The target is a DUF721 domain-containing protein from a Planctomycetota bacterium.

Target sequence: MDSSRHGNPVLVREYISRLLHQRGWTRTSEYRAVFSAWERTIPESIAKRSKPVSFRSGRLIVVVSSAPLLDELRCFRSSEFLNLLNSDLGSHPESRNVVVQKLVFKSA

Starting nanobody binder, numbered sequentially along the chain: QVQLVESVGGLVQPGDSLRLSCAASGPDYILEHLAWFRQVPGKEREFVSHIDSSGKPYYADSVEGRFTISRDSAKRTVYLQMNTLAPEDTAAYYCAAKYKSENSNNDDNYQVSWGQGTLVTVSS

Folding the sequences together gives this model.
Amino acid sequence: MDSSRHGNPVLVREYISRLLHQRGWTRTSEYRAVFSAWERTIPESIAKRSKPVSFRSGRLIVVVSSAPLLDELRCFRSSEFLNLLNSDLGSHPESRNVVVQKLVFKSA
Amino acid sequence: QVQLVESVGGLVQPGDSLRLSCAASGPDYILEHLAWFRQVPGKEREFVSHIDSSGKPYYADSVEGRFTISRDSAKRTVYLQMNTLAPEDTAAYYCAAKYKSENSNNDDNYQVSWGQGTLVTVSS
């Protein structure tokens, strides 16, 4: 039987925290923070035609549904948007330690 | 740091043509991509046209057929020929250049320079 039914609230909290750390759930929170920052900071006309799909090892991968837009983002807007994302992440307490190192744009 | 200077824009009437130029100065890096963007005050910067190192042009749907981008590698200059201008083309026009700077063999050592912009006004 699961003895957690009678567990001390502090012990349950500590167990849940350790499980999140061991299974990499802290990184899942970082992915969510970065995806939310994309939606908050990127111009709506671009955000509608793009979708962040992965954040791993500091790399944010964004798929783009329009070939002309993909060219624009890859060639000219990557540094600009990287700076916008990191500025937004740094302005929120829950994400101030999250940094996007590189934006990678791919076709859908 | 490559610096970009756009030609003086202008005030024109609908249907007129205008040619913009943008010249690079500073370090003699190869300009792999050259582009024009435009911005109406209070709106986001909008892509207009791009020309790569092979001379292949790309256009936003809103300007294709009316605008022509070209480059002169010897003069390190990009041009935008704007025909059949309409009031919706009124904006500050910016040139941009993407280049690999310094002695790094790292593919991540690309930089983008922007011009300060030049105003084009199309009015009746």
């Amino acid at each position: 039987m699961d003895s957690s039914r009678h567990g001390n609230p502090v012990l349950v909290r500590e167990y849940i925290s350790r499980l999140l750390h061991q299974r990499g759930w802290t990184r899942t929170s970082e992915y969510r923070a970065v995806f939310s920052a994309w939606e908050r900071t990127i111009p709506e006309s671009i955000a509608k035609r793009s979708k962040p799909v992965s954040f791993r090892s500091g790399r944010l991968i964004v798929v783009v549904s329009s070939a002309p837009l993909l060219d624009e983002l890859r060639c000219f807007r990557s540094s600009e948007f990287l700076n916008l994302l990191n500025s937004d992440l740094g302005s929120h307490p829950e994400s101030r330690n999250v940094v996007v190192q590189k934006l990678v744009f791919k076709s859908a | 740091q490559v610096q970009l200077v756009e030609s003086v824009g202008g005030l024109v009437q609908p249907g007129d043509s205008l040619r913009l130029s943008c010249a690079a100065s500073g370090p003699d890096y190869i300009l792999e991509h050259l582009a024009w963007f435009r911005q109406v005050p209070g709106k986001e910067r909008e892509f207009v046209s791009h020309i790569d190192s092979s001379g292949k042009p790309y256009y936003a749907d809103s300007v294709e057929g009316r605008f022509t981008i070209s480059r002169d590698s010897a003069k390190r200059t990009v041009y935008l020929q704007m025909n059949t201008l309409a009031p919706e083309d009124t904006a500050a026009y910016y040139c941009a250049a993407k280049y690999k700077s310094e002695n790094s063999n790292n593919d991540d050592n690309y930089q983008v320079s922007w011009g300060q912009g030049t105003l084009v006004t199309v009015s009746s």

All structures and outcomes here come from computation, not from experiment.

## Candidate 1

The binder takes three CDR3 edits: Tyr99Ala, Glu102Gln and Asp108Gln. Of the old residues, only Asp108 has a steady contact, a salt bridge with target Lys102. Is this a gain, a loss or a wash?

It is a predicted gain, and this candidate becomes the incumbent, the design that further edits build on. None of the new residues steadily touches the target, so the contacts do not explain the improvement.

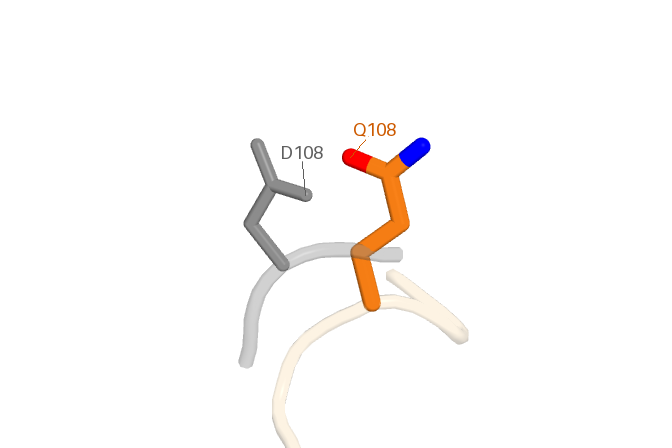
Asp108Gln, with the old binder laid onto the new pose, the old side chain gray and the new orange; target residues, otherwise blue, are too distant to appear. Throughout, dashed lines are the polar contacts of just the one model drawn; the text follows the consensus of the predictions, so the two can differ.

## Candidate 2

His33Met replaces a CDR1 residue that rests against target Cys75 and Phe76. Is it true that candidate and incumbent bind about equally?

No, the candidate is predicted to bind far worse and is dropped. It has no reliable pose, though methionine may be a poor substitute for a compact polar ring.

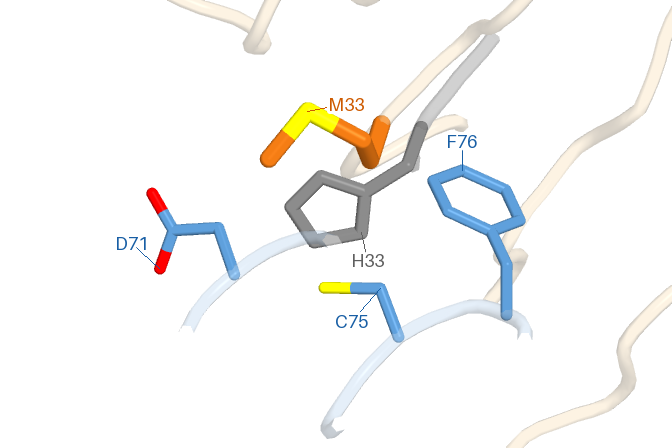
His33Met with target Asp71, Cys75 and Phe76.

## Candidate 3

Ala96Thr enlarges a CDR3 residue lying against target Phe76. Would the binder lose its grip?

No, its modelled grip stays about the same, and the incumbent stands. Threonine still meets Phe76, suggesting room for a little extra bulk.

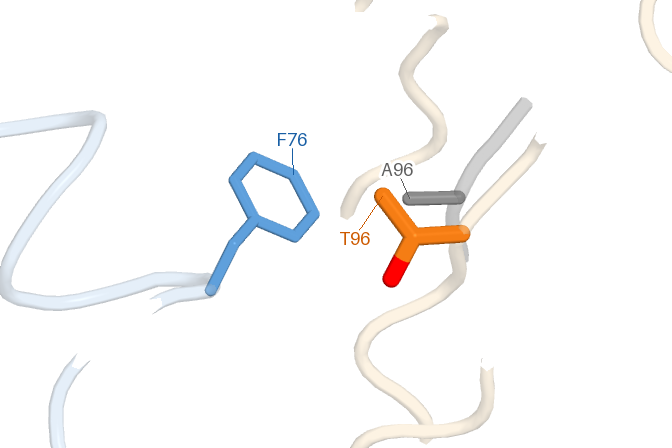
Ala96Thr with target Phe76.

## Candidate 4

Tyr58Leu changes a CDR2 residue that grazes target Asp71, and Asn106Gln a CDR3 residue with no steady contact. What is the likely effect?

Binding is predicted to improve, and both edits join the incumbent. Leu58 settles against target Asp71, while Gln106 makes no lasting contact. Leucine may fit better than the aromatic ring, but the two edits' contributions cannot be separated.

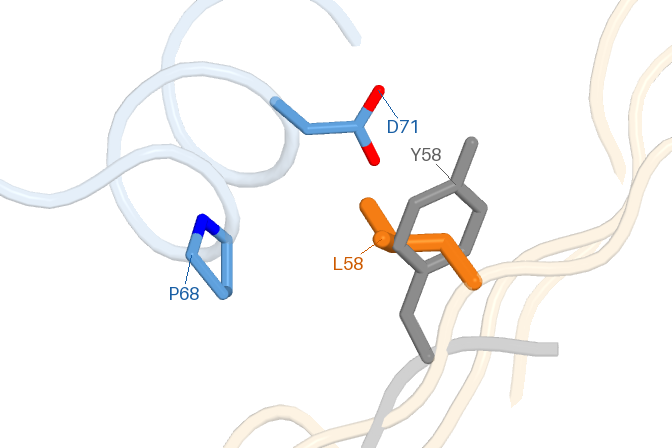
Tyr58Leu with target Pro68 and Asp71.

## Candidate 5

Assume Ala97Asp and Lys98His are introduced in CDR3, where Ala97 brushes target Phe76 and Lys98 leans on target Cys75. Is binding predicted to drop?

Yes, steeply, and neither edit is kept. No dependable pose emerges. A charge near the hydrophobic Phe76 ring could be responsible, as could the loss of lysine's reach.

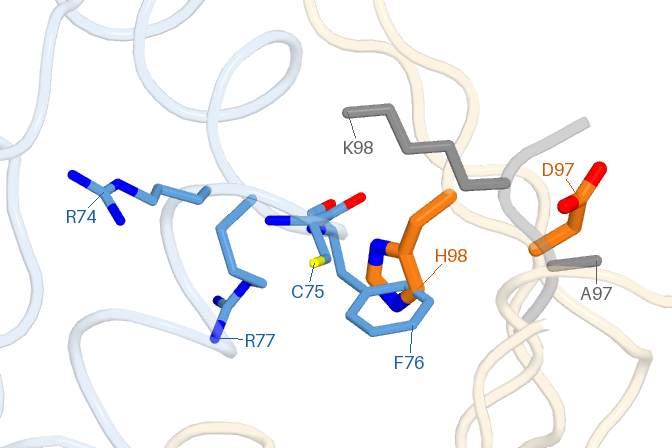
Lys98His and Ala97Asp laid onto the earlier pose, with target Arg74, Cys75, Phe76 and Arg77.

## Candidate 6

Ala96Asn, Ala97Ile and Lys98Tyr rewrite the same stretch. Ala96 contacts target Phe76, Ala97 skims it, and Lys98 meets target Cys75. Does this candidate at least match the incumbent?

No, its predicted binding falls far short, and it is discarded. It cannot be placed with confidence. Three bulkier residues may crowd this patch, but none can be singled out.

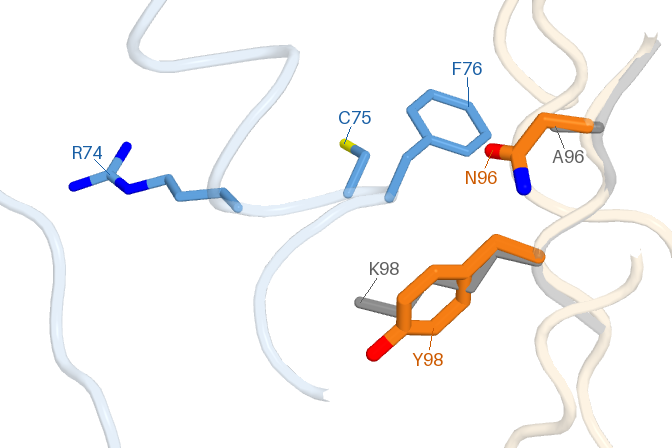
Lys98Tyr and Ala96Asn laid onto the earlier pose, with target Arg74, Cys75 and Phe76.

## Candidate 7

Ala35Gly removes a CDR1 methyl group that presses on target Phe76. Gain, loss or wash?

The computed result is a gain, and Gly35 is carried forward. Glycine only just reaches Phe76. Removing the methyl may let the target's ring sit more comfortably among the surrounding binder residues.

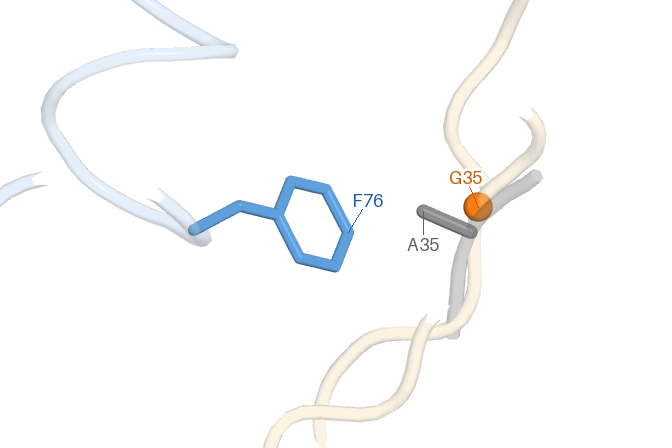
Ala35Gly with target Phe76.

## Candidate 8

Leu34Phe and Gly35Asn enlarge two CDR1 residues that lightly touch target Phe76. Candidate and incumbent bind about equally: true or false?

False; predicted binding is far worse, and the incumbent stays. There is no trustworthy pose. Asparagine may fill space that Phe76 needs, or the binder's new phenylalanine may distort CDR1.

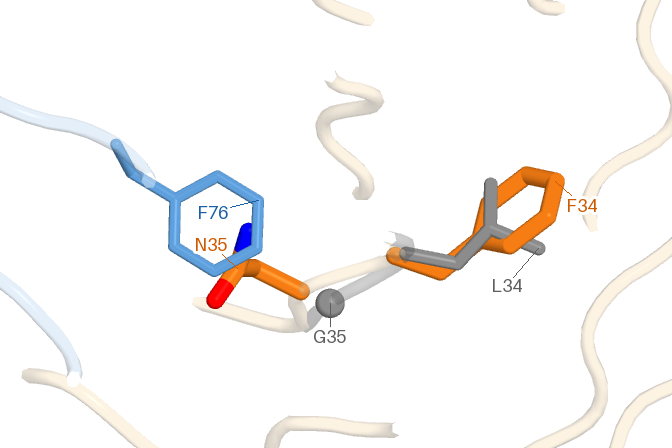
Gly35Asn and Leu34Phe laid onto the earlier pose, with target Phe76.

## Candidate 9

Leu58Phe puts a ring back in CDR2, where leucine lies against target Asp71. Would the grip loosen?

Yes, it is expected to loosen, so leucine remains. Phenylalanine still contacts Asp71, but a large nonpolar ring probably suits this acidic neighbour less well.

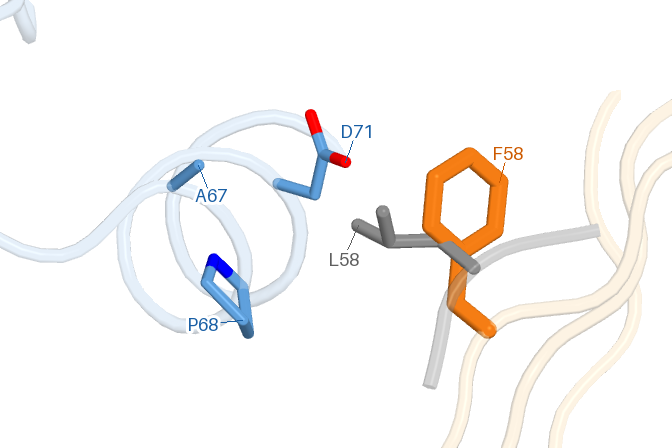
Leu58Phe with target Ala67, Pro68 and Asp71.

## Candidate 10

Asp28Gly removes a CDR1 side chain that has no steady target contact. What effect is likely?

No real change is predicted, and the edit is not adopted. Glycine makes no lasting contact either, consistent with a position outside the interface.

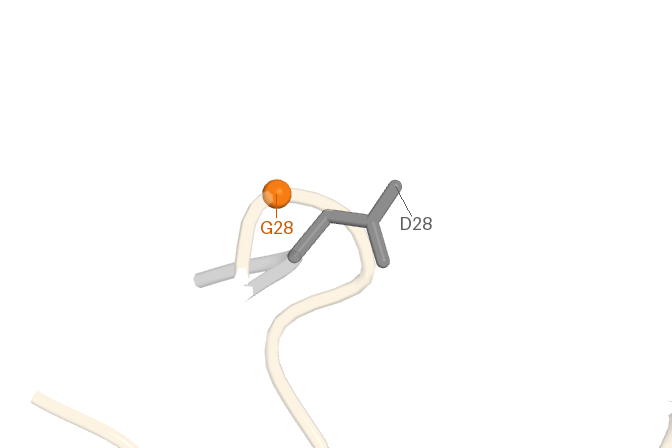
Asp28Gly, with no target residue near enough to draw.

## Candidate 11

Suppose His33Leu replaces the binder histidine lying on target Cys75 and Phe76. Is binding predicted to fall?

Yes, by a wide margin, so histidine stays. As with methionine, no convincing pose is found, suggesting that hydrophobicity alone does not satisfy this position.

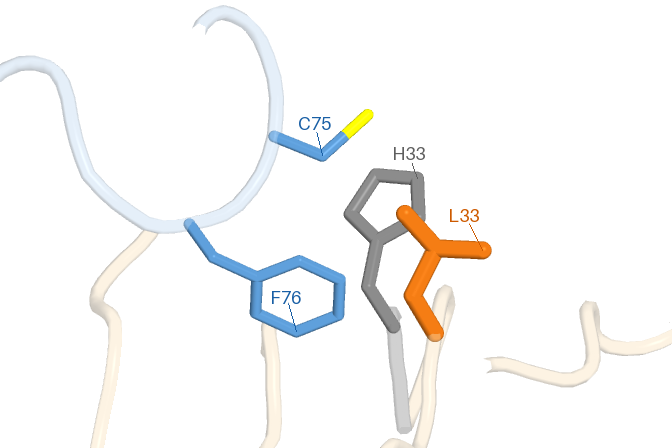
His33Leu with target Cys75 and Phe76.

## Candidate 12

Leu58Thr puts a smaller, polar residue where the CDR2 leucine meets target Asp71. Does it clear the bar set by the incumbent?

Yes, it surpasses it in predicted binding and becomes the incumbent. Thr58 keeps the Asp71 contact. Elsewhere, binder His50 gains contact with target Cys75, while binder Trp114 loses contact with target Arg77. A short, hydroxyl-bearing side chain may suit the aspartate and give His50 room to settle.

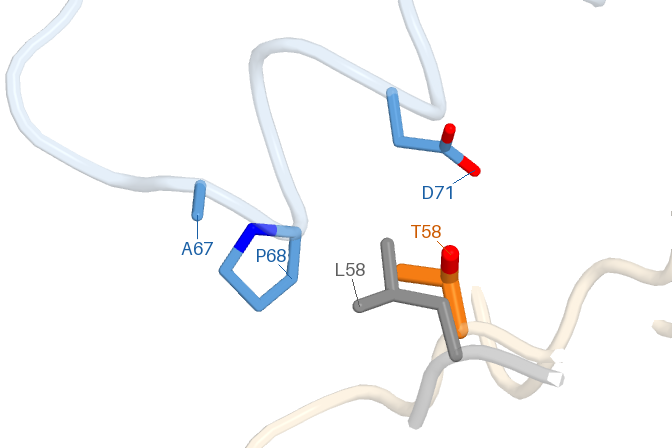
Leu58Thr with target Ala67, Pro68 and Asp71.

## Candidate 13

His33Met and Gly35Arg in CDR1 come with Tyr110His in CDR3. His33 rests on target Cys75 and Phe76, Gly35 grazes Phe76, and Tyr110 brushes target Ser79. Is the combination a gain, a loss or a wash?

It is a large predicted loss, with no reliable pose, and is set aside. His33Met was already damaging alone, and arginine may add unwelcome bulk and charge beside Phe76.

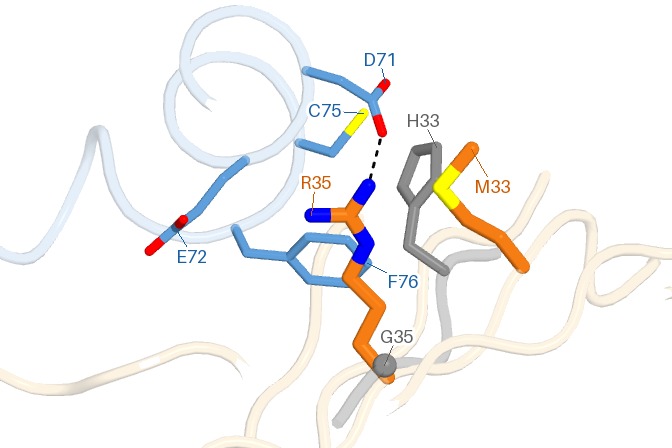
His33Met and Gly35Arg with target Asp71, Glu72, Cys75 and Phe76.

## Candidate 14

This candidate combines Leu34Tyr, Gly35Leu and Tyr110Arg. Binder Leu34 and Gly35 skim target Phe76, and Tyr110 skims target Ser79. Is it true that binding stays about equal?

No, it is computed to be far worse, and the incumbent holds. The pose is uncertain. Crowding around Phe76 is again plausible, though no single edit can be blamed.

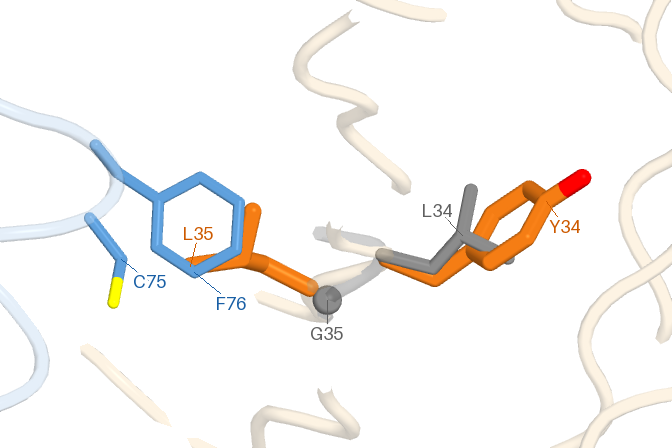
Gly35Leu and Leu34Tyr laid onto the earlier pose, with target Cys75 and Phe76.

## Candidate 15

His33Tyr places a larger ring where the binder's histidine meets target Cys75 and Phe76. Would the binder lose grip?

Yes, its modelled grip loosens greatly, and the edit is rejected. No clear pose results. Tyrosine is aromatic and can form hydrogen bonds, like histidine, but may be too long for this spot.

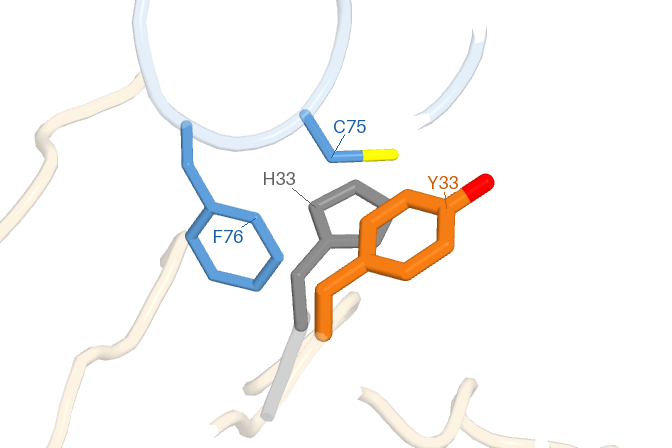
His33Tyr with target Cys75 and Phe76.

## Candidate 16

Tyr110Trp enlarges the CDR3 ring that just reaches target Ser79. What is the likely result?

Predicted binding hardly changes, so tyrosine stays. Tryptophan has no steady target contact, suggesting that the light touch on Ser79 matters little.

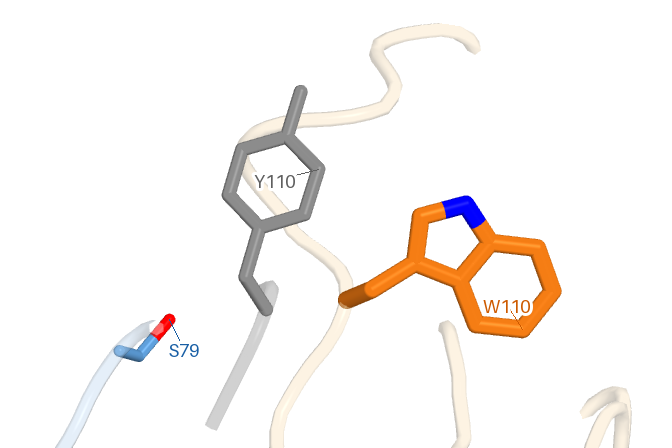
Tyr110Trp with target Ser79.

## Candidate 17

Assume Ala96Met lengthens the small CDR3 side chain against target Phe76. Is binding predicted to drop?

Yes, sharply, and alanine is retained. Met96 still touches Phe76, but binder Val112 no longer does, and binder Glu44 loses its hydrogen bond to the backbone of target Ser45. The long side chain probably pushes the target out of position.

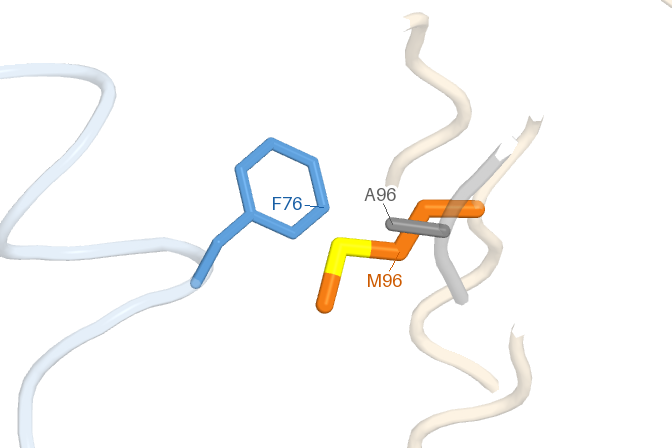
Ala96Met with target Phe76.

## Candidate 18

His33Ser shrinks the CDR1 residue that contacts target Cys75 and Phe76. Is this candidate at least as good as the incumbent?

Yes, it roughly matches it in predicted binding, without replacing it. Serine keeps only the Phe76 contact. Given the results for methionine, leucine and tyrosine, modest size and polarity seem more important here than a ring.

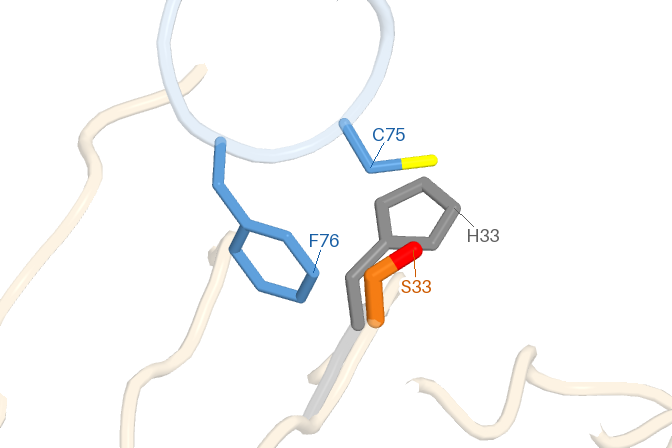
His33Ser with target Cys75 and Phe76.

## The final design

The best design is candidate 12, with a confidently modelled interface and far better predicted binding than the start. It carries Ala35Gly, Tyr58Thr, Tyr99Ala, Glu102Gln, Asn106Gln and Asp108Gln.

Final sequence: QVQLVESVGGLVQPGDSLRLSCAASGPDYILEHLGWFRQVPGKEREFVSHIDSSGKPTYADSVEGRFTISRDSAKRTVYLQMNTLAPEDTAAYYCAAKAKSQNSNQDQNYQVSWGQGTLVTVSS

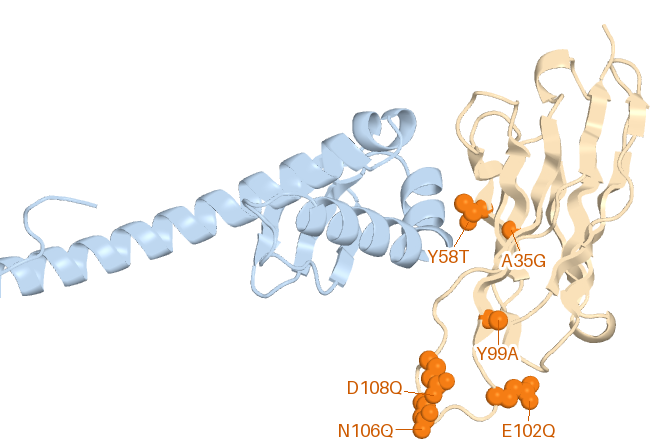
The final complex, with the target pale blue, the binder pale orange and side chains that differ from the start as orange spheres.

## What this target wants

The predictions favor a binder that surrounds target Phe76 without crowding it, using His33, Phe37, His50, Ala96 and Val112. Binder His50 also hydrogen-bonds to target Asp71, which Thr58 lies against. In the binder's framework, Phe37 also meets target Glu72 and Arg77, Phe47 meets target Pro68 and Glu72, and Glu44 touches target Pro43 and hydrogen-bonds to target Glu44 and Ser45. No candidate tests alternatives to these framework residues or His50.

The favored binder side chains are compact: histidine or serine at 33, glycine at 35, threonine at 58, and alanine or threonine at 96. Positions 28 and 110 tolerate the single edits tried.

The predictions argue against methionine, leucine or tyrosine at 33, an aromatic ring at 58, and methionine at 96. Added bulk at 34 and 35 and changes to 97 and 98 also look risky, though that evidence comes only from combined edits.